Designing a minibinder against a LAGLIDADG homing endonuclease domain

The starting design is a 92-residue minibinder that rests three of its strands against the target, a homing endonuclease LAGLIDADG domain-containing protein.

Target sequence: MEKWKGVIISESLKEPSIINKFHVYKVKVSKNEHDIDKYGNKGRWHLYWVYATKKQIEDLKRCIKQKWYVHFWQKNKIIAVFYGKSFEFLTDKKQTWKSVLKYGISIGIKEEQLDFPIE

Starting design: QDLAGLELIYEAEVIYPDGSRVPVIVIADIYASSAEDRRSGRYNALLEIRFPDGSVRYRLIDIRRLEDVMRADVELEGNRLRPLKLLRARRR

The predicted pose of the binder on its target:
């Protein structure tokens, strides 16, 4: 099975410790002052770069919070994972993005945030 | 009280099935993954585990109290990580 790369945000997961099931090769803690809770507290995002199998990616559908997504890539292929739903499309063929963009917008994600960068 | 924002640095060792032990340094970054978790006293500790050869591994543990970090039974690639000595605790 070929390995996929992806970025998982700890804050997107129902149980963040599920990260331990992945091969994590890079971690970044963003200094994100934009995530303010109802008490005015500022947050930090914890980003995990992982290698994953396609099975592990599909299993994430049950583990991600509502209205969040994560994405994975392999060459020019992208899998975007939402709660209960995933989309496979090509980074370089914009016509393949129609379904994931429509879905992401339908659940309240701003179109500008549906950009799926590859590293 | 509120553990979010705390950093711990400690000495630990990785214990292999053959009984060999490799000393490591662990940097634990404590945070809450949501405002609800923070209010409920549920935190995560991101462990950055630094090996003598310069390689790094990561593990996430769930904690409720600071003591849980040094008492955690952490599995790392099929091996056991055992905390030994707290070197520093500070708020970032």
């Amino acid at each position: 099975m070929e390995k996929w790369k992806g970025v998982i945000i700890s804050e997107s997961l129902k149980e963040p410790s599920i990260i331990n099931k992945f091969h994590v090769y890079k971690v970044k803690v963003s200094k994100n002052e934009h995530d303010i809770d109802k008490y005015g507290n500022k947050g930090r995002w914890h980003l995990y770069w992982v290698y994953a199998t396609k099975k592990q990616i599909e299993d994430l559908k049950r583990c991600i919070k509502q209205k969040w997504y994560v994405h994975f890539w392999q060459k020019n292929k992208i899998i975007a994972v939402f709660y209960g739903k995933s989309f496979e499309f090509l980074t370089d063929k914009k016509q393949t993005w129609k379904s994931v963009l429509k879905y992401g917008i339908s659940i309240g994600i701003k179109e500008e945030q549906l950009d799926f960068p590859i590293e | 009280q509120d553990l979010a924002g705390l950093e711990l640095i400690y000495e630990a060792e990785v214990i292999y099935p053959d009984g060999s032990r490799v000393p490591v340094i662990v940097i634990a970054d404590i945070y809450a993954s949501s405002a609800e978790d923070r209010r409920s006293g549920r935190y995560n500790a991101l462990l950055e585990i630094r090996f003598p050869d310069g390689s790094v591994r990561y593990r996430l543990i769930d904690i409720r109290r600071l003591e849980d970090v040094m008492r955690a039974d952490v599995e790392l690639e099929g091996n056991r990580l055992r905390p030994l000595k707290l070197l520093r605790a500070r708020r970032r």

All structures and binding outcomes here are computed, and none is measured. Target residues are always labelled as such, and all others belong to the binder.

On strand 2, Y31 hydrogen-bonds to target S10 and Y48, while D29 forms a salt bridge with target R44. On strand 3, N44 touches target P16 and L46 meets target Y48. Strand 4 lays Y58 against target V24 and V27, R59 against target N20, and L60 against target P16 and S17. This design is the first running best.

1. What does S20T + Y43W + L46N do? Result: The calculation strongly favors it, and it becomes the running best. Like the leucine, N46 lies against target Y48, but its amide adds a hydrogen bond. Elsewhere, Y58 gains contact with target Y25 and D29 loses its salt bridge. Strand positions 20 and 43 make no steady target contact before or after, so L46N is the likeliest contributor, although this design does not isolate it.

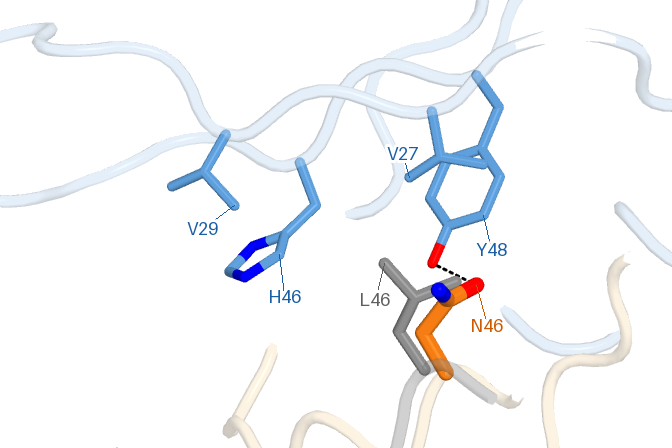
L46N beside target V27, V29, H46 and Y48, with the old side chain gray, the new one orange and target residues blue. Only one of the repeated predictions is pictured each time, with dashes for its possible hydrogen bonds; the text counts only contacts that most of the models share.

2. How does Y31N + R59L fare? Result: It is expected to reduce affinity greatly and is dropped. Y31 links target S10 and Y48 by hydrogen bonds and leans on target H46. The shorter asparagine bonds instead to target E11 and the backbone of target R44, and the pose shifts. L59 still touches target N20 but lacks arginine's hydrogen bond to that residue's backbone. Either loss could matter.

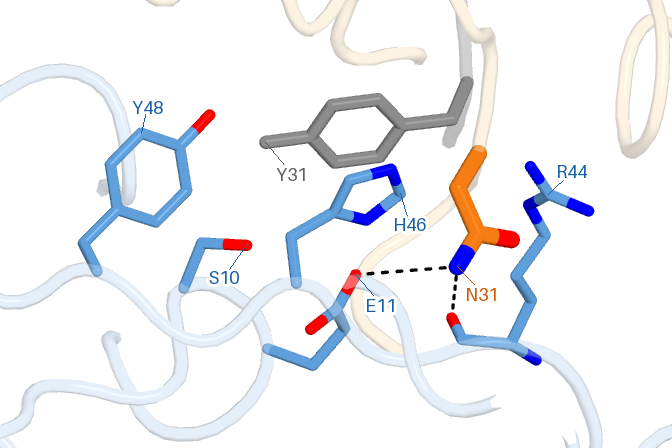
Y31N among target S10, E11, R44, H46 and Y48.

3. What follows from N46L + A72S? Result: The pair is strongly disfavored by the calculation, so the running best stands. Restoring leucine keeps the contact with target Y48 but removes the hydrogen bond, while loop position 72 stays off the interface. The D29 salt bridge returns and Y58 loses target Y25. This reversal of design 1 suggests that leucine fits position 46 less well.

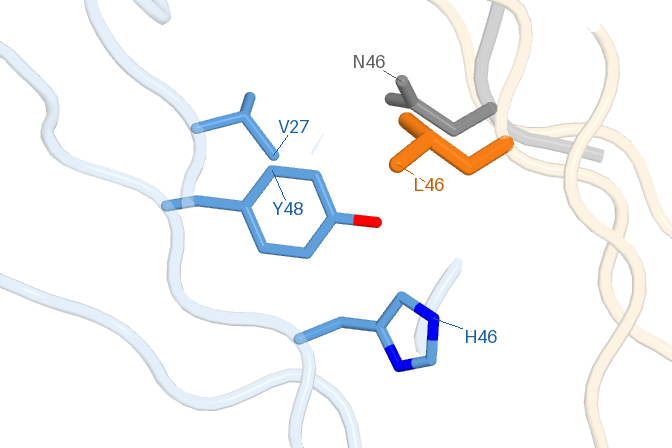
N46L near target V27, H46 and Y48.

4. What is the effect of D2S + S33F + R38G? Result: A large loss of affinity is predicted, and the mutations are discarded. Loop residue S33 only grazes the target, whereas phenylalanine presses against target S10 and P16. Meanwhile, D62 on strand 4 loses its hydrogen bond to target S17. Positions 2 and 38 have no steady contacts, so the bulky ring may be disturbing the fit.

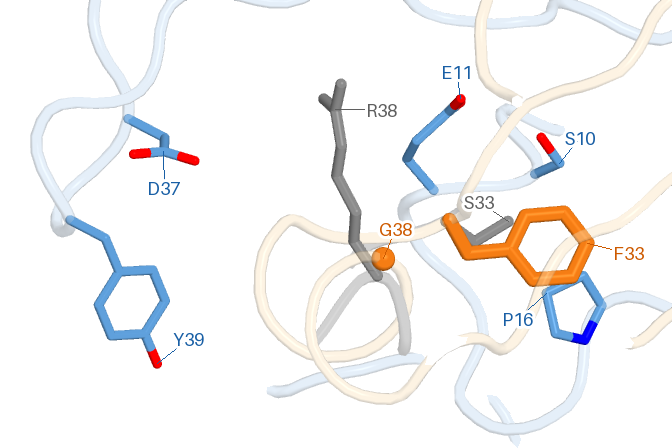
S33F and R38G with target S10, E11, P16, D37 and Y39.

5. How does D2R + A32Y + R59L compare? Result: The calculation heavily disfavors it, leaving the running best unchanged. R2 finds no partner, and loop residue Y32 loses alanine's faint contact with target E11. L59 again gives up the hydrogen bond to the backbone of target N20, and D62 now lies near target E15, another negative charge. These modest changes do not clearly explain so large a drop.

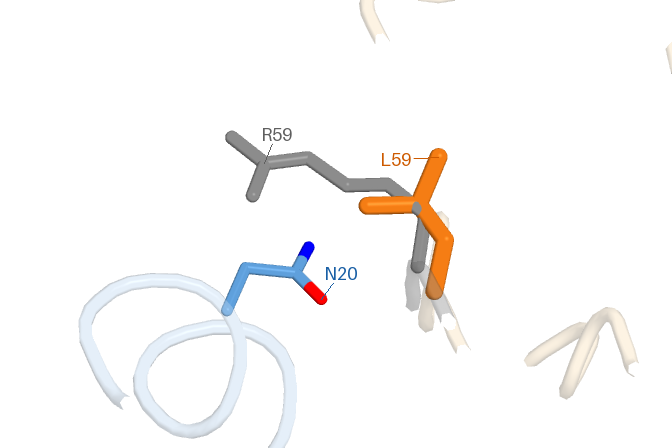
R59L next to target N20.

6. What happens with A4D + E77D? Result: Predicted affinity is essentially unchanged, and the running best is retained. In a loop where alanine has no steady contact, D4 forms a salt bridge with target R44. Position 77 remains out of contact. The new charge pair seems to add little, perhaps because water competes for both partners.

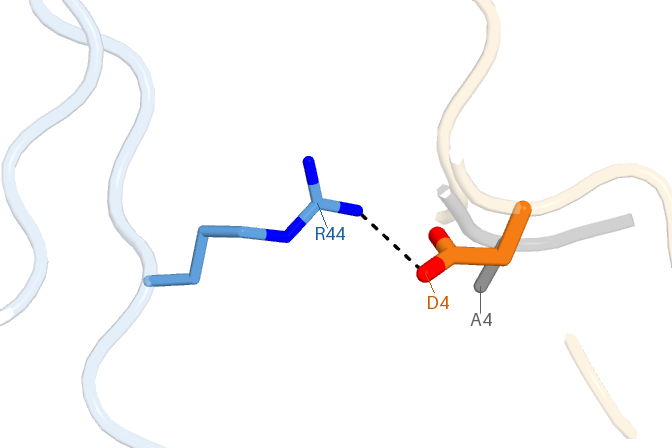
A4D alongside target R44.

7. What does N46L + R59Q do? Result: It is expected to reduce affinity sharply and is set aside. The mutations replace two hydrogen-bonding residues, N46 at target Y48 and R59 at the backbone of target N20. No reliable pose emerges, so the new contacts are unknown and the cost cannot be divided between the two.

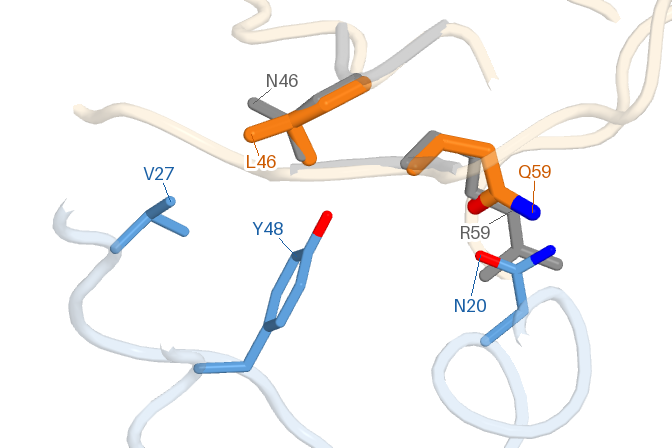
N46L and R59Q with target N20, V27 and Y48.

8. How does Y31I + R38A + R59P fare? Result: This design is strongly disfavored by the calculation and goes no further. I31 touches target E11 but cannot make tyrosine's hydrogen bonds to target S10 and Y48. P59 scarcely reaches target N20, and proline, lacking a backbone NH, generally suits strands poorly. Position 38 still makes no contact. The binder shifts, and N46 no longer nestles against target Y48.

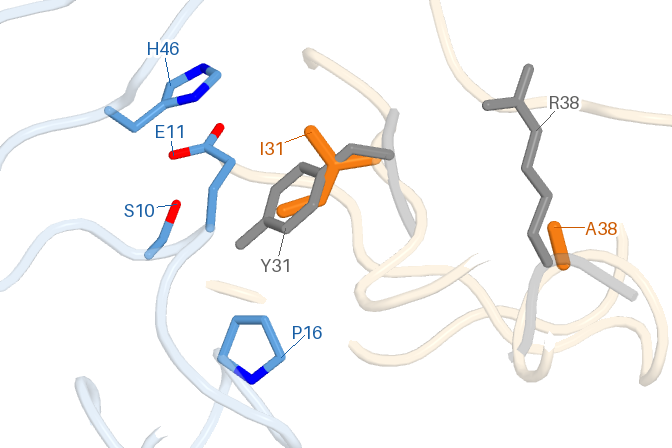
Y31I and R38A with target S10, E11, P16 and H46, the old binder superimposed on the new pose.

9. What comes of Y31N + N46M + R59S? Result: Expected affinity falls steeply, so nothing is carried forward. Both side chains that hydrogen-bond to target Y48 are replaced, along with the arginine at target N20. The binder cannot be placed with confidence, which leaves no new contacts to interpret.

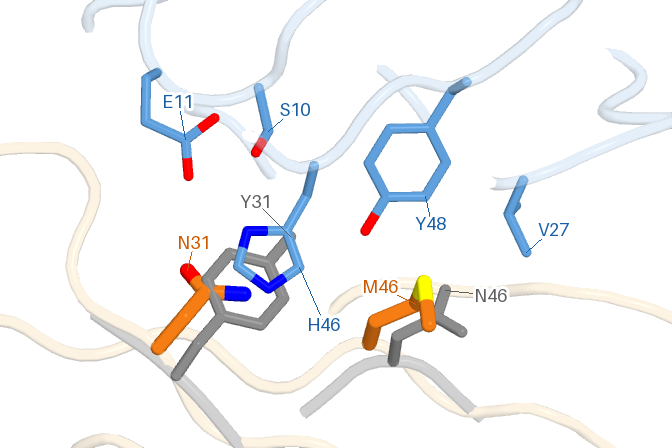
Y31N and N46M amid target S10, E11, V27, H46 and Y48.

10. What is the effect of S33L + R71E? Result: The calculation disfavors it by a wide margin, and it is dropped. Leucine turns serine's glancing contacts into packing against target S10, E11 and P16, while loop position 71 stays clear. L60 gains target I19, but Y58 loses target Y25 and D62 loses its bond to target S17. As in design 4, bulk at position 33 may cost contacts elsewhere.

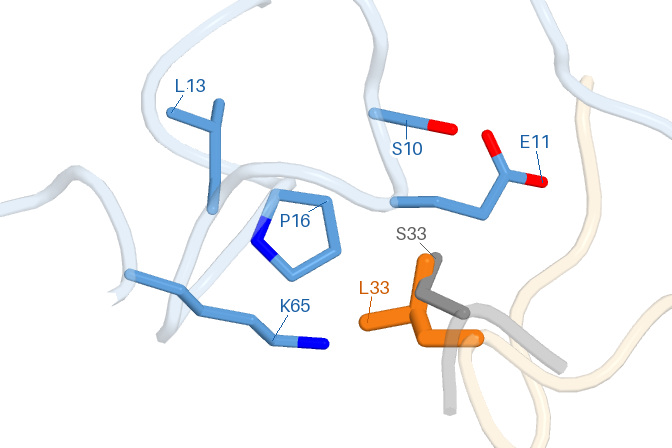
S33L near target S10, E11, L13, P16 and K65.

11. How does Y58F + L60K compare? Result: It is expected to reduce affinity greatly, and the running best holds. Y58 normally lies along the target strand from V24 to V27, and L60 covers target P16. The mutations remove a hydroxyl from the first site and put a charge at the second. Burying lysine could be costly, but without a dependable pose this remains a guess.

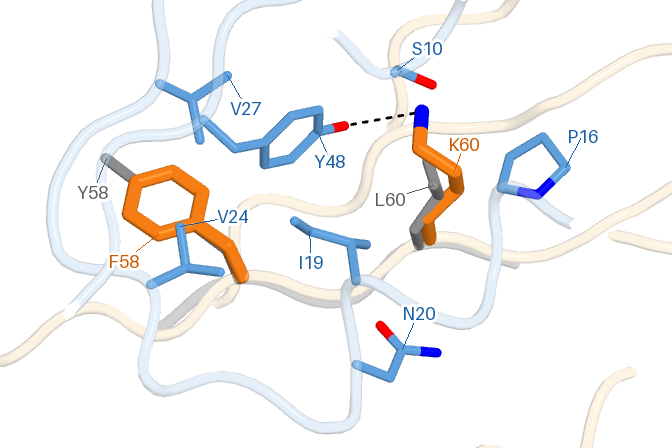
Y58F and L60K with target residues including P16, N20, V24, V27 and Y48.

12. What happens with Y31K + S33H + N44M? Result: The set is heavily disfavored by the calculation and is not kept. K31 trades tyrosine's contacts for a salt bridge with target E11 and a bond to the backbone of target R44. H33 engages target S10, E11, P16 and K65, which serine only brushes, and M44 touches target S17 as well as P16. However, the pose shifts, and N46 loses its packing against target Y48, as does Y58 against target Y25. The new contacts apparently cannot replace the original arrangement.

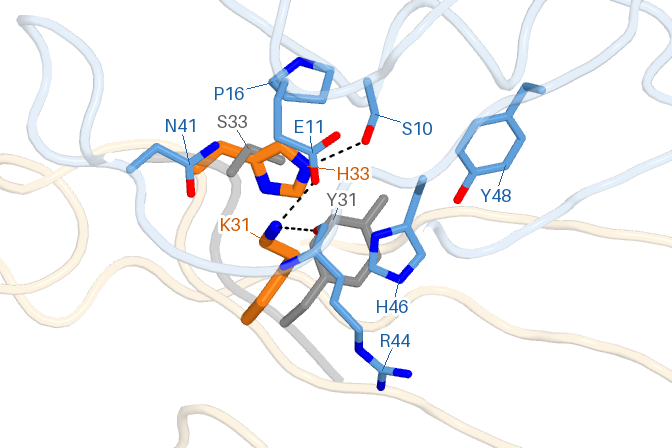
Y31K and S33H with target residues including S10, E11, P16, R44 and Y48.

13. What does D29T + Y31H do? Result: Much weaker binding is predicted, so the pair is discarded. T29 loses aspartate's light touch on target V29 and H46. H31 keeps a ring against target H46 but bonds to neither target S10 nor Y48. A ring alone seems insufficient, and tyrosine's reach and hydroxyl probably matter too.

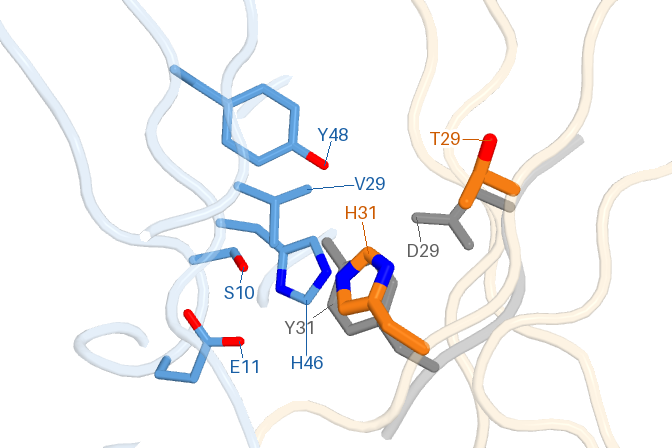
D29T and Y31H beside target S10, E11, V29, H46 and Y48.

14. How does S33N + Y58K fare? Result: The calculation strongly disfavors it, and the running best stays. Unlike serine, N33 hydrogen-bonds to the backbone of target S10, E11 and L13 and rests against target P16. K58 keeps target V24 and V27 but loses target Y25 and K26. A flexible lysine probably covers this strand less well than a flat ring, although N33 may share the cost.

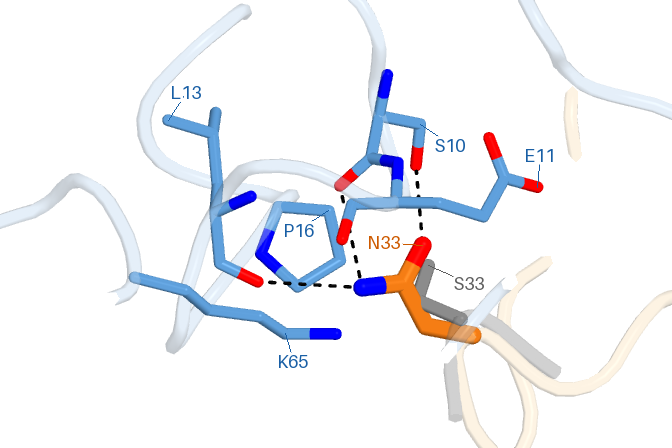
S33N among target S10, E11, L13, P16 and K65.

15. What follows from D2P + Y58L? Result: It is expected to reduce affinity substantially and is left behind. D2 has no steady target contact to lose, whereas Y58 spans target V24 to V27. That makes removal of the ring the likelier cause, but the new pose is too uncertain to confirm it.

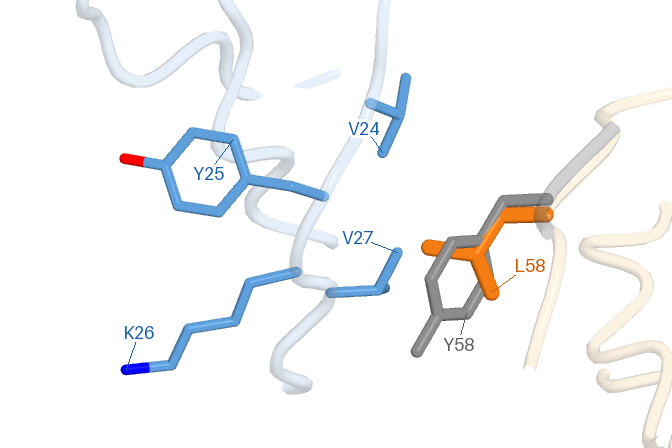
Y58L with target V24, Y25, K26 and V27.

16. What is the effect of N46V + A72S? Result: It is expected to enhance affinity and becomes the running best. Valine gives up the hydrogen bond to target Y48 but packs against both target Y48 and V27, while S72 makes no steady contact. Elsewhere, S33 bonds to target S10, A35 meets target N41, and D62 loses its bond to target S17. Design 3 differs only in having leucine at 46, so the calculation clearly prefers valine to leucine. Its compact, beta-branched shape probably suits both the strand and the available space.

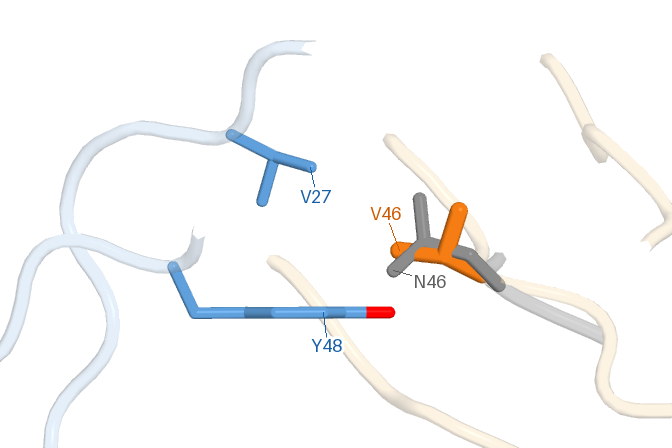
N46V beside target V27 and Y48.

17. How does S40R + V46N compare? Result: It is strongly disfavored by the calculation and is dropped. Asparagine regains the hydrogen bond to target Y48 but loses target V27. A35 also parts from target N41, and L60 from target Y48. Helix position 40 has no steady contact either way, which suggests that snug nonpolar packing at 46 outweighs the hydrogen bond.

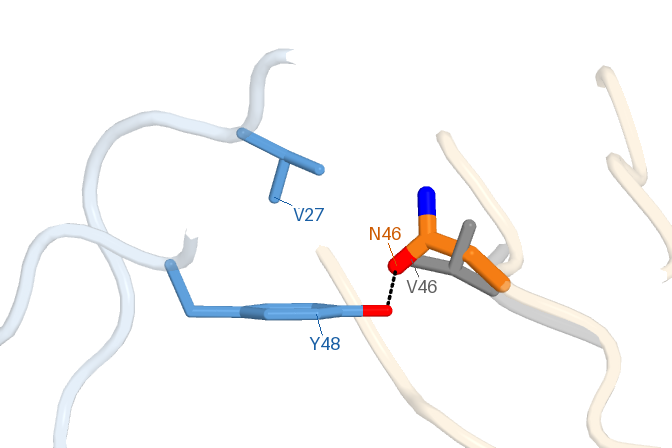
V46N beside target V27 and Y48.

The overall best is design 16, which the calculation strongly favors over the start. Relative to the starting design, it carries S20T + Y43W + L46V + A72S.

Final design: QDLAGLELIYEAEVIYPDGTRVPVIVIADIYASSAEDRRSGRWNAVLEIRFPDGSVRYRLIDIRRLEDVMRSDVELEGNRLRPLKLLRARRR

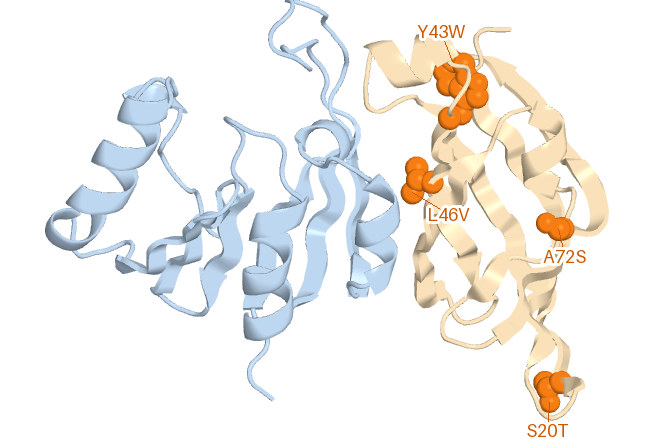
The whole final complex, with the target pale blue, the binder pale orange and side chains that differ from the start as orange spheres.

What does this target want from a binder? The predictions favor an interface built around target Y48. Tyrosine at 31 links it to target S10, a compact valine at 46 packs against it and target V27, and leucine at 60 touches it along with target P16 and S17. Around these, they favor keeping tyrosine at 58 along target V24 to V27, arginine at 59 beside target N20, asparagine at 44 against target P16, and a small serine at 33. Most of these preferences are inferred from mutations made in combination.

The predictions argue against leucine at 46, larger side chains at 33, and replacing either interface tyrosine. An added salt bridge to target R44 brings no evident gain, and designs that shift the pose are disfavored even when they make new contacts.